# Fitting an antibody to a DUF167 protein

This site asks a binder to handle several kinds of chemistry at once. Acidic and basic side chains lie around a hydrophobic patch, with exposed backbone nearby, and any polar group that gives up water on binding needs a suitable partner in return. The target is a DUF167 domain-containing protein from Chloroflexota, and the binder is an antibody Fv.

Target sequence: MSEPRLHNGKKGAALTVRVVPGSEKDGIVAVLKDGTLKVGVQAQGEAVNNALLAFLAELFEVPVTKFEIVAGASGVDKLISVLDVDVQTVQEKVFARLQ

Starting design: VH: EVQLQQSGAELVKPGASVKLSCTASGFSDEIFATHWVKQRPEQGLEWIGRIIPDYSDVKYDPKFQGKATITADTSSNTAYLQLSSLTSEDTAVYYCARLYYPAYWGQGTTLTVSS VL: DIVLTQSQKFMSTSVGDRVSVTCKASQNVRDYLAWYQQKPGQSPKALIYSANSRASGVPDRFTGSGSGTDFTLTISNVQSEDLAEYFCQQNYSAPYTFGGGTKLEIK

Structure prediction before any mutation:
Amino acid sequence: MSEPRLHNGKKGAALTVRVVPGSEKDGIVAVLKDGTLKVGVQAQGEAVNNALLAFLAELFEVPVTKFEIVAGASGVDKLISVLDVDVQTVQEKVFARLQ
Amino acid sequence: EVQLQQSGAELVKPGASVKLSCTASGFSDEIFATHWVKQRPEQGLEWIGRIIPDYSDVKYDPKFQGKATITADTSSNTAYLQLSSLTSEDTAVYYCARLYYPAYWGQGTTLTVSS
Amino acid sequence: DIVLTQSQKFMSTSVGDRVSVTCKASQNVRDYLAWYQQKPGQSPKALIYSANSRASGVPDRFTGSGSGTDFTLTISNVQSEDLAEYFCQQNYSAPYTFGGGTKLEIK
């Protein structure tokens, strides 16, 4: 995870995410050595992006409207921005869910 | 499958320090946390802290600040728990673990502090 | 610190019974709660994660329920090998505290 560059001074975070559609449960599968967050979602097809953002919003306790898929909307590898978050708090929520 | 192998039992005198080790085996290209947990028969399980070696990120329960020091050596997949200024209250079994999902626990290391 | 209270320190039951072990959190931990089993002389073993998800290899008779502050581990059709101490743990916020434990005895 890293702090994004945002215009007009707003704070946020950038997430590199690999989504795994059709999983048995929505949840964190792993964090890879390069910082990529693997996230499983039960949804498939067109519903995947919305399910992913809903899961992340619930995990970080941030409204889903603060999220944007910046790159990779049609594939499994995505760059996602989230606004108005404390990066350290986001990191700890992810770290608490590590194996 | 990940396995956590802990160092052997220790018998030490009050006032000394001890360094316990926990070596992971098994393939993993993932970020992980190694947790340390203290267990005394009537006190249950106490979370000491955890380290995420790839980020050099350590957290402690405030109760163990100054008592415990958690470090890691990524080249050997080994985490360490150092306990200082030992007293009889430090007599316990100490576990290393990867918690939550999937959870793996080491076999435990018995530390006895006796004068 | 988030305090987890397991109000029953000891419970006694018979093979075939249904028992429930409770865990109450001092503040909302959502579904970030796990249950562990520790048999005499052994290391703890994961039973439940995320409040209600069974860990791999755990029999169906172990069921987790609850969210927020009130959680329950239910053991249906208790077996003699379920003689153990059961602990809850929250992973919502560090320090990642444990409940005090519940020792289950089989008559």
């Amino acid at each position: 995870m890293s702090e994004p560059r945002l215009h007009n001074g707003k704070k946020g975070a950038a997430l590199t995410v690999r989504v795994v559609p059709g999983s048995e449960k929505d949840g964190i599968v792993a964090v890879l050595k390069d910082g990529t967050l693997k996230v499983g979602v039960q949804a498939q097809g067109e519903a995947v992006n919305n399910a992913l953002l809903a899961f992340l919003a619930e995990l970080f306790e941030v409204p889903v409207t603060k999220f944007e898929i910046v790159a990779g909307a049609s594939g499994v590898d995505k760059l996602i921005s989230v606004l108005d978050v404390d990066v350290q708090t986001v990191q700890e929520k992810v770290f608490a869910r590590l194996q | 499958e990940v396995q956590l192998q802990q160092s052997g039992a220790e018998l030490v005198k009050p006032g000394a320090s001890v360094k316990l080790s926990c070596t992971a085996s098994g393939f993993s290209d993932e970020i992980f946390a190694t947790h340390w947990v203290k267990q005394r028969p009537e006190q249950g399980l106490e979370w000491i802290g955890r380290i995420i070696p790839d980020y050099s990120d350590v957290k402690y329960d405030p109760k163990f600040q100054g008592k415990a020091t958690i470090t890691a050596d990524t080249s050997s997949n080994t985490a360490y728990l150092q306990l200082s200024s030992l007293t009889s209250e430090d007599t316990a079994v100490y576990y290393c673990a990867r918690l939550y999902y999937p959870a793996y626990w080491g076999q435990g290391t018995t530390l006895t502090v006796s004068s | 610190d988030i305090v987890l209270t397991q109000s029953q320190k000891f419970m006694s039951t018979s093979v075939g019974d249904r028992v429930s072990v409770t865990c109450k959190a001092s503040q909302n931990v959502r579904d970030y709660l796990a249950w562990y089993q520790q048999k005499p002389g052994q290391s703890p073993k994961a039973l439940i994660y995320s409040a209600n998800s069974r860990a791999s290899g755990v029999p169906d008779r172990f069921t987790g329920s609850g969210s927020g502050t009130d959680f329950t581990l239910t053991i249906s059709n208790v077996q003699s090998e379920d003689l153990a101490e059961y602990f809850c743990q929250q992973n919502y916020s560090a320090p990642y505290t444990f409940g005090g434990g519940t020792k289950l005895e089989i008559k």

All structures and binding effects here come from computation, not measurement. Numbering runs sequentially along each chain rather than following an antibody scheme. Each design makes one edit to the baseline, the best design so far.

## The heavy chain along the target's last helix and tail

Design 1. Does heavy-chain F32I strengthen or weaken the complex with the target?

Prediction: It does neither, and the baseline stands. In CDR-H1, phenylalanine only grazes target L98 and Q99, and isoleucine does the same. An aromatic ring appears to be optional here.

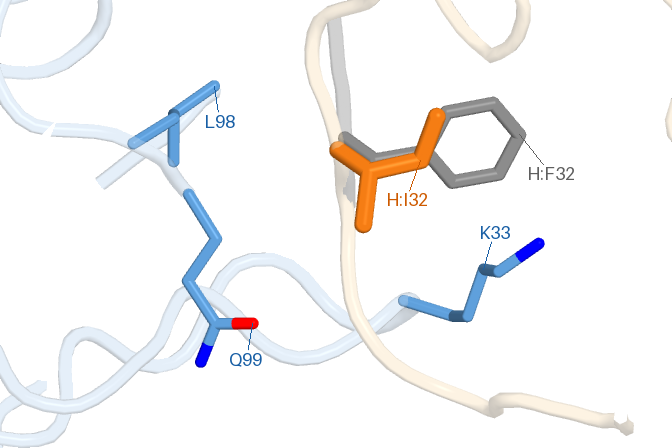
Heavy-chain F32I near target K33, L98 and Q99, with the old side chain in gray, the new one in orange and target residues in blue. Each close-up shows one of several predicted models, with close polar atoms joined by dashes; the text follows the consensus of the predictions, so the two can differ.

Design 2. With heavy-chain Y101H, is binding tightened or loosened?

Prediction: Tightened, by the look of it, so H101 enters the baseline. Both the tyrosine and the smaller histidine make only glancing contact with target Q99. The contacts do not explain the gain, which may arise within CDR-H3 itself.

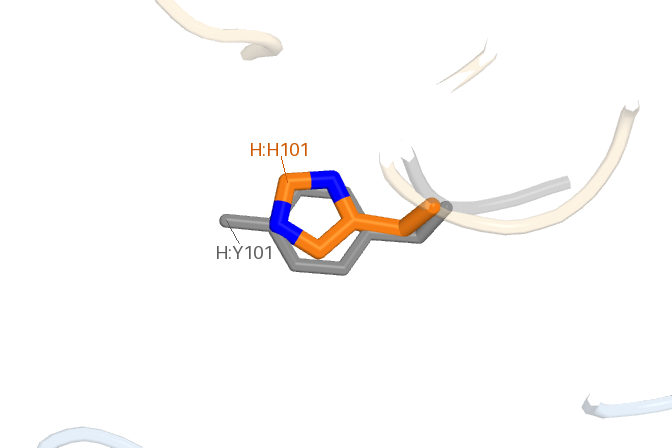
Heavy-chain Y101H, with no target residue close enough to be drawn.

Design 3. Is heavy-chain K59N an upgrade?

Prediction: No, a downgrade, so K59 stays. This CDR-H2 lysine rests against target E92, whereas asparagine hardly reaches it. A long, positive side chain probably suits the glutamate better than a short, neutral one.

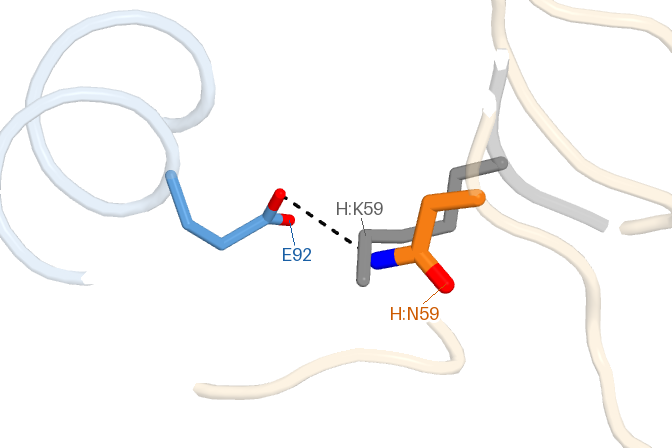
Heavy-chain K59N beside target E92.

## The light-chain loops and the hydrophobic patch

Design 4. What happens to affinity when light-chain N91Y is introduced?

Prediction: Affinity falls, and N91 is kept. The CDR-L3 asparagine hydrogen-bonds to the backbone of target A96. Tyrosine instead lies against target A96 and R97, and heavy-chain Y100 also gains contact with that alanine. The added packing apparently cannot make up for a well-placed hydrogen bond.

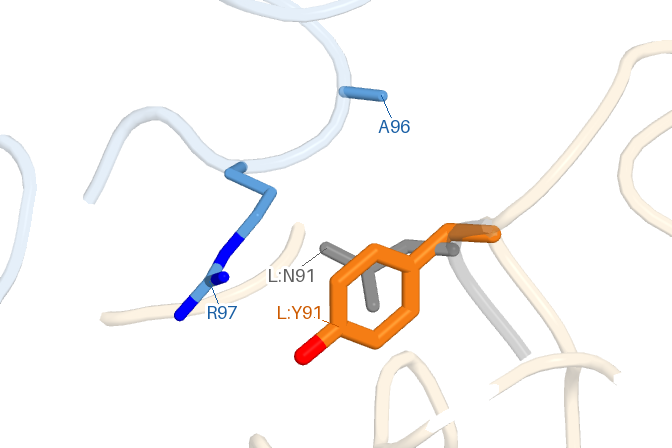
Light-chain N91Y beside target A96 and R97.

Design 5. Is light-chain S50I tolerated without loss of affinity?

Prediction: No, affinity is lost, and the baseline is unchanged. Serine and isoleucine both just brush target K25 from CDR-L2, while elsewhere heavy-chain D54 stops packing against target K33. A hydrophobic group offers nothing to the charged tip of a lysine, which may contribute to the loss.

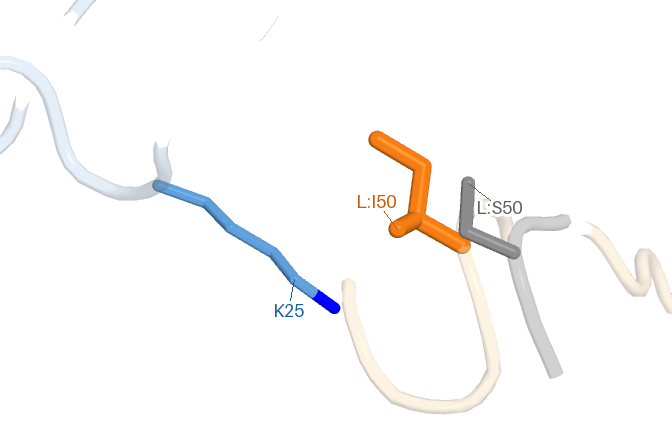
Light-chain S50I beside target K25.

Design 6. Does heavy-chain I52P reduce how well the binder holds the target?

Prediction: Yes, the hold is greatly reduced, so I52 stays. From CDR-H2, isoleucine covers the hydrophobic pair of target F95 and L98. With proline, no reliable binding arrangement emerges. Proline reaches less far and constrains the backbone, so lost packing and a distorted loop are both plausible causes.

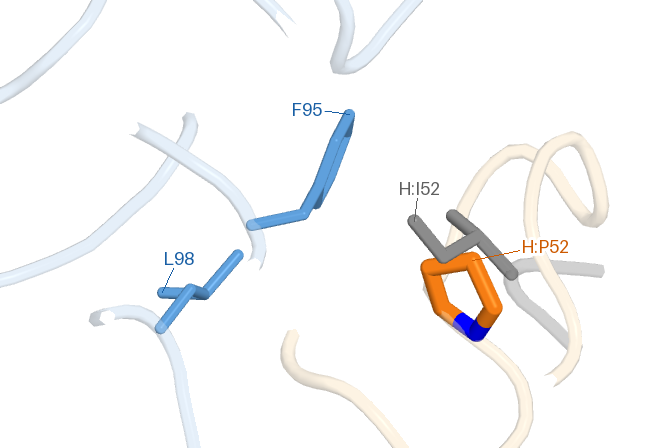
Heavy-chain I52P beside target F95 and L98.

Design 7. Does light-chain R30K strengthen or weaken the complex?

Prediction: It does neither, and R30 remains. The CDR-L1 arginine forms salt bridges with target E58 and E61, packs against E58 and hydrogen-bonds to its backbone. Lysine preserves all of this and also leans on target E61, while light-chain Y32 gains a hydrogen bond to target E58. Either long, positive side chain seems to serve this acidic pair.

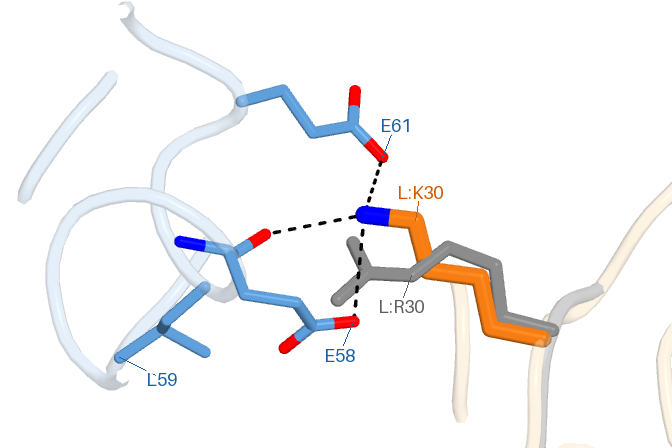
Light-chain R30K beside target E58, L59 and E61.

## CDR-H1 beside the target strand

Design 8. With heavy-chain E30D, is binding tightened or loosened?

Prediction: Tightened, it seems, and D30 joins H101 in the baseline. Both acids sit against target A30. Nearby, heavy-chain D29 loses its backbone-to-backbone hydrogen bond with target K33, and heavy-chain I31 loses contact with target L32. These losses do not account for an improvement, though a shorter, less flexible side chain may be easier to settle against the strand.

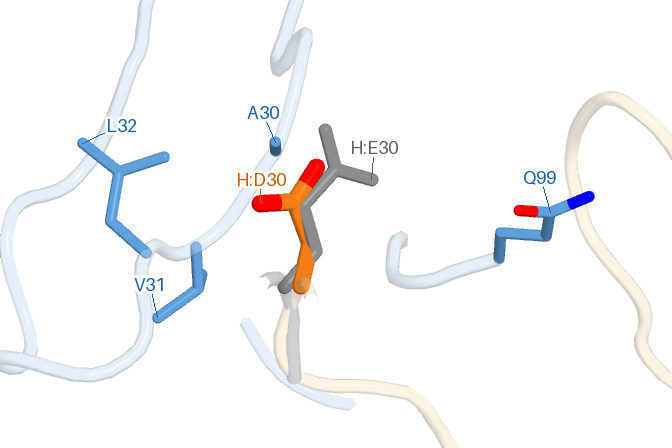
Heavy-chain E30D near target A30, V31, L32 and Q99.

Design 9. Is heavy-chain D29Q an upgrade?

Prediction: No, a severe downgrade, and it is discarded. In the baseline, D29 still reaches target K33 through a hydrogen bond from its own backbone. With glutamine, the binder cannot be placed with confidence. Since glutamine has the same backbone groups, the short aspartate side chain may matter for shaping the loop.

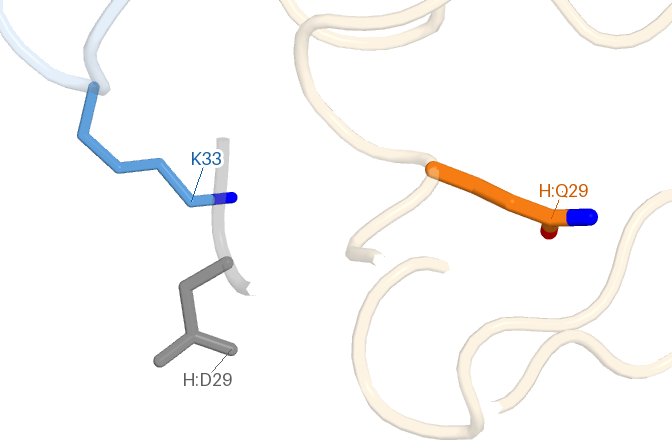
Heavy-chain D29Q near target K33, with the variant laid onto the earlier design's pose.

Design 10. What happens to affinity when heavy-chain D29T is introduced?

Prediction: Affinity falls sharply, so D29 stays. The backbone hydrogen bond to target K33 disappears, threonine finds no consistent partner, and the binder sits differently on the target. Shortness alone is apparently insufficient. Threonine branches next to the backbone and may favor another loop shape.

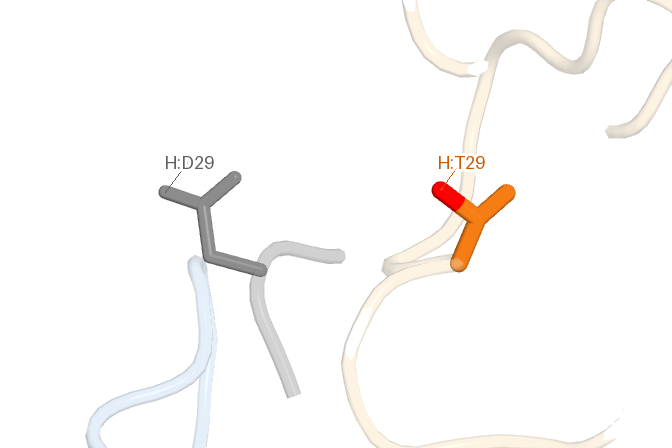
Heavy-chain D29T, with the old binder laid onto the new pose and no target residue close enough to be drawn.

## CDR-H3 and CDR-L2 around target R97

Design 11. Is heavy-chain Y100W tolerated without loss of affinity?

Prediction: Yes, with affinity about unchanged, and the baseline keeps Y100. Tyrosine packs against target R97 and L98. Tryptophan instead hydrogen-bonds to the backbone of target A96 and, through its own backbone, to target Q99.

The effects spread. Heavy-chain I31 and D57 gain packing on target L98 and F95 respectively, and heavy-chain K59 forms a salt bridge with target E92. Meanwhile, heavy-chain P102 no longer packs against target Q99, light-chain N91 loses its bond to target A96, and light-chain Y92 stops packing against target E61. Gains and losses seem to cancel.

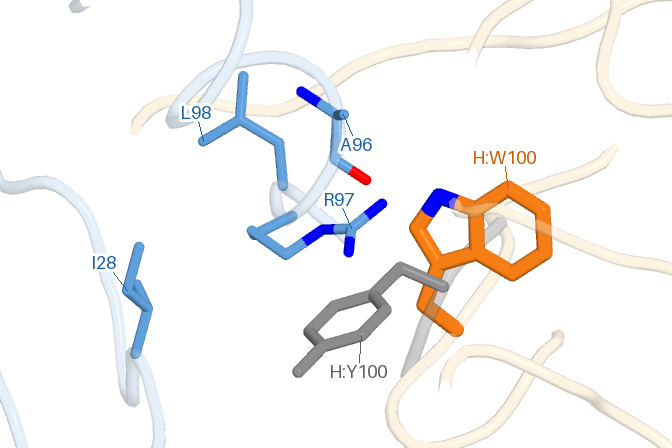
Heavy-chain Y100W near target I28, A96, R97 and L98.

Design 12. Does heavy-chain H101Q reduce the binder's hold on the target?

Prediction: Yes, the hold is reduced, so H101 stays. Histidine scarcely meets target Q99, whereas glutamine bonds to it through its own backbone. Heavy-chain Y100 also gains a hydrogen bond to target R97, but heavy-chain P102 loses its packing against target Q99. Extra hydrogen bonds do not ensure a better design. A compact ring may support this loop better than either flexible glutamine or bulkier tyrosine.

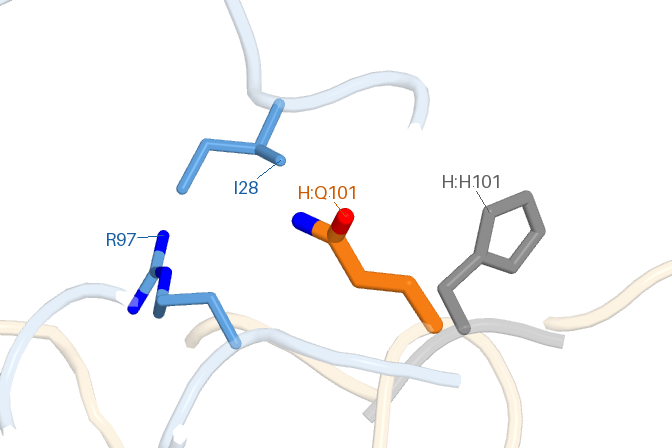
Heavy-chain H101Q near target I28 and R97.

Design 13. Does light-chain S50D strengthen or weaken the complex?

Prediction: It strengthens it, and light-chain D50 joins heavy-chain D30 and H101 in the baseline. Serine has no lasting target contact at this stage. Aspartate packs against target K25 and forms salt bridges with both K25 and R97, although light-chain S53 gives up its hydrogen bond to that lysine. One negative charge pairing with two positive ones is the likely benefit, and isoleucine could not provide it.

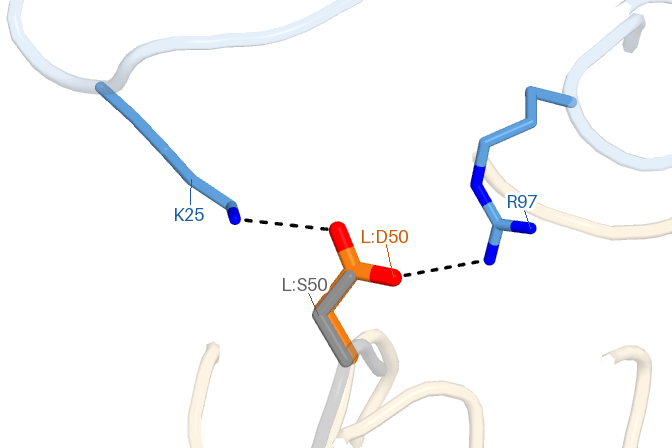
Light-chain S50D beside target K25 and R97.

## CDR-H1 and CDR-H2 across the site

Design 14. With heavy-chain F32Y, is binding tightened or loosened?

Prediction: Seemingly neither, so F32 remains. Like phenylalanine, tyrosine only skims target L98 and Q99, and its hydroxyl finds no target partner. Heavy-chain D54 gains packing against target K33, with no evident benefit.

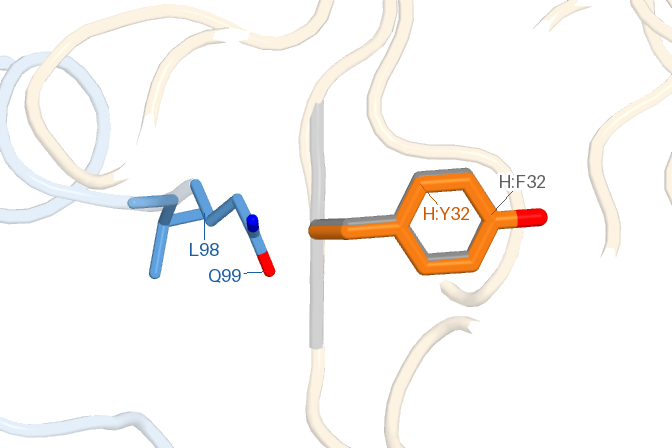
Heavy-chain F32Y beside target L98 and Q99.

Design 15. Is heavy-chain R50K an upgrade?

Prediction: No, a major downgrade, and R50 is kept. The CDR-H2 arginine forms a salt bridge with target E92, while lysine misses it and merely brushes target F95. Light-chain S53 regains its bond to target K25, but target Q99 loses packing from heavy-chain F27 and R98 and its backbone bond with heavy-chain A33. Unlike at light-chain position 30, keeping the charge is not enough. Arginine's reach and broad, flat end probably help seat the heavy chain.

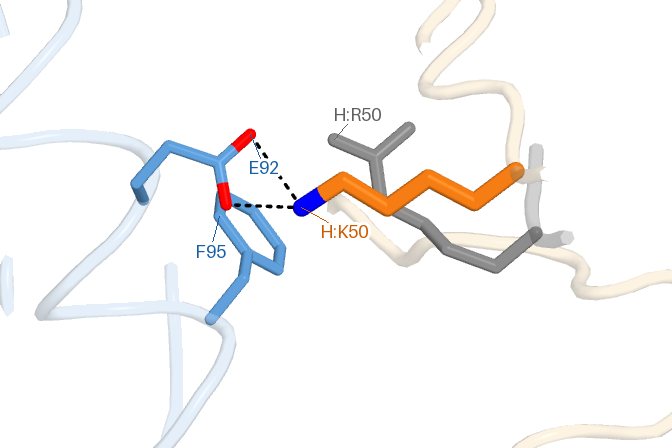
Heavy-chain R50K beside target E92 and F95.

Design 16. What happens to affinity when heavy-chain F32R is introduced?

Prediction: Affinity falls, and F32 stays. Arginine presses against target Q99, which phenylalanine only grazes. However, that glutamine loses its packing with heavy-chain F27 and its hydrogen bonds with the backbones of heavy-chain A33 and P102. Since isoleucine and tyrosine are tolerated, the long, charged side chain probably disturbs a pocket that suits uncharged, largely hydrophobic ones.

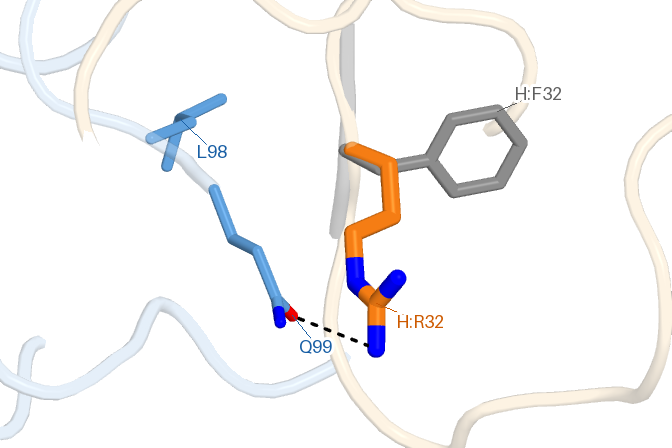
Heavy-chain F32R beside target L98 and Q99.

Design 17. Is heavy-chain D29N tolerated without loss of affinity?

Prediction: Yes, with affinity about unchanged, and the baseline keeps D29. In this baseline, aspartate has only marginal contact with target K33, as does asparagine. Asparagine keeps aspartate's shape without its charge. Together with the glutamine and threonine results, this suggests that geometry matters more than charge here.

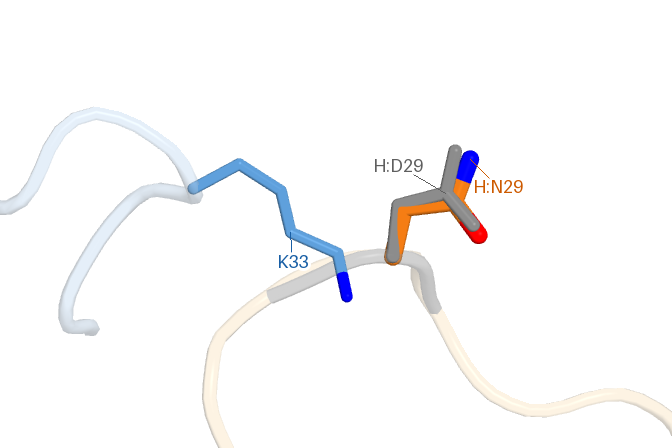
Heavy-chain D29N beside target K33.

## The whole interface

The best design overall is design 13, which carries heavy-chain E30D and Y101H and light-chain S50D. It is predicted to bind far better than the starting design, with a confidently modelled interface.

Final design: VH: EVQLQQSGAELVKPGASVKLSCTASGFSDDIFATHWVKQRPEQGLEWIGRIIPDYSDVKYDPKFQGKATITADTSSNTAYLQLSSLTSEDTAVYYCARLYHPAYWGQGTTLTVSS VL: DIVLTQSQKFMSTSVGDRVSVTCKASQNVRDYLAWYQQKPGQSPKALIYDANSRASGVPDRFTGSGSGTDFTLTISNVQSEDLAEYFCQQNYSAPYTFGGGTKLEIK

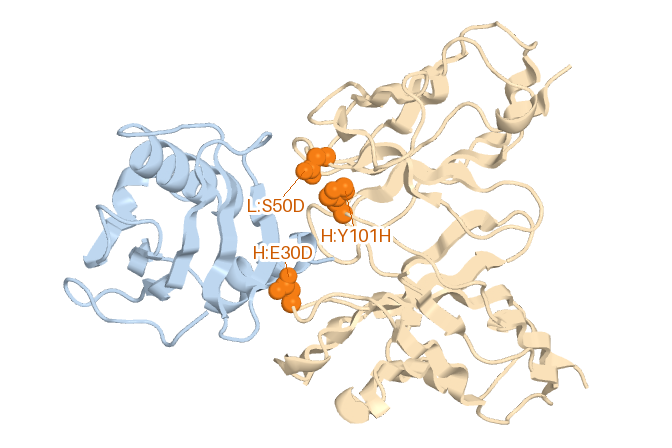
The whole final complex, with the target in pale blue, the binder in pale orange and the side chains that differ from the start as orange spheres.

The predictions favor matching each charged patch on the target. Target K25 and R97 suit an aspartate at light-chain 50, while the acidic region at target E58 and E61 accepts arginine or lysine at light-chain 30. Target E92 prefers arginine at heavy-chain 50, supported by lysine at heavy-chain 59.

They also favor keeping heavy-chain I52 over target F95 and L98, and the small, polar light-chain N91 against the backbone of target A96. Heavy-chain I31 and A33 provide backbone bonds to target V31 and Q99, with heavy-chain F27, R98 and P102 packed around that glutamine. In the surrounding heavy-chain loops, the preferred residues are aspartate or asparagine at 29, aspartate at 30, phenylalanine, tyrosine or isoleucine at 32, tyrosine or tryptophan at 100, and histidine at 101.

The predictions argue most strongly against proline at heavy-chain 52, lysine at heavy-chain 50, and glutamine or threonine at heavy-chain 29. They also disfavor isoleucine at light-chain 50, tyrosine at light-chain 91, asparagine at heavy-chain 59, and edits that gain a contact while loosening the fit around target Q99.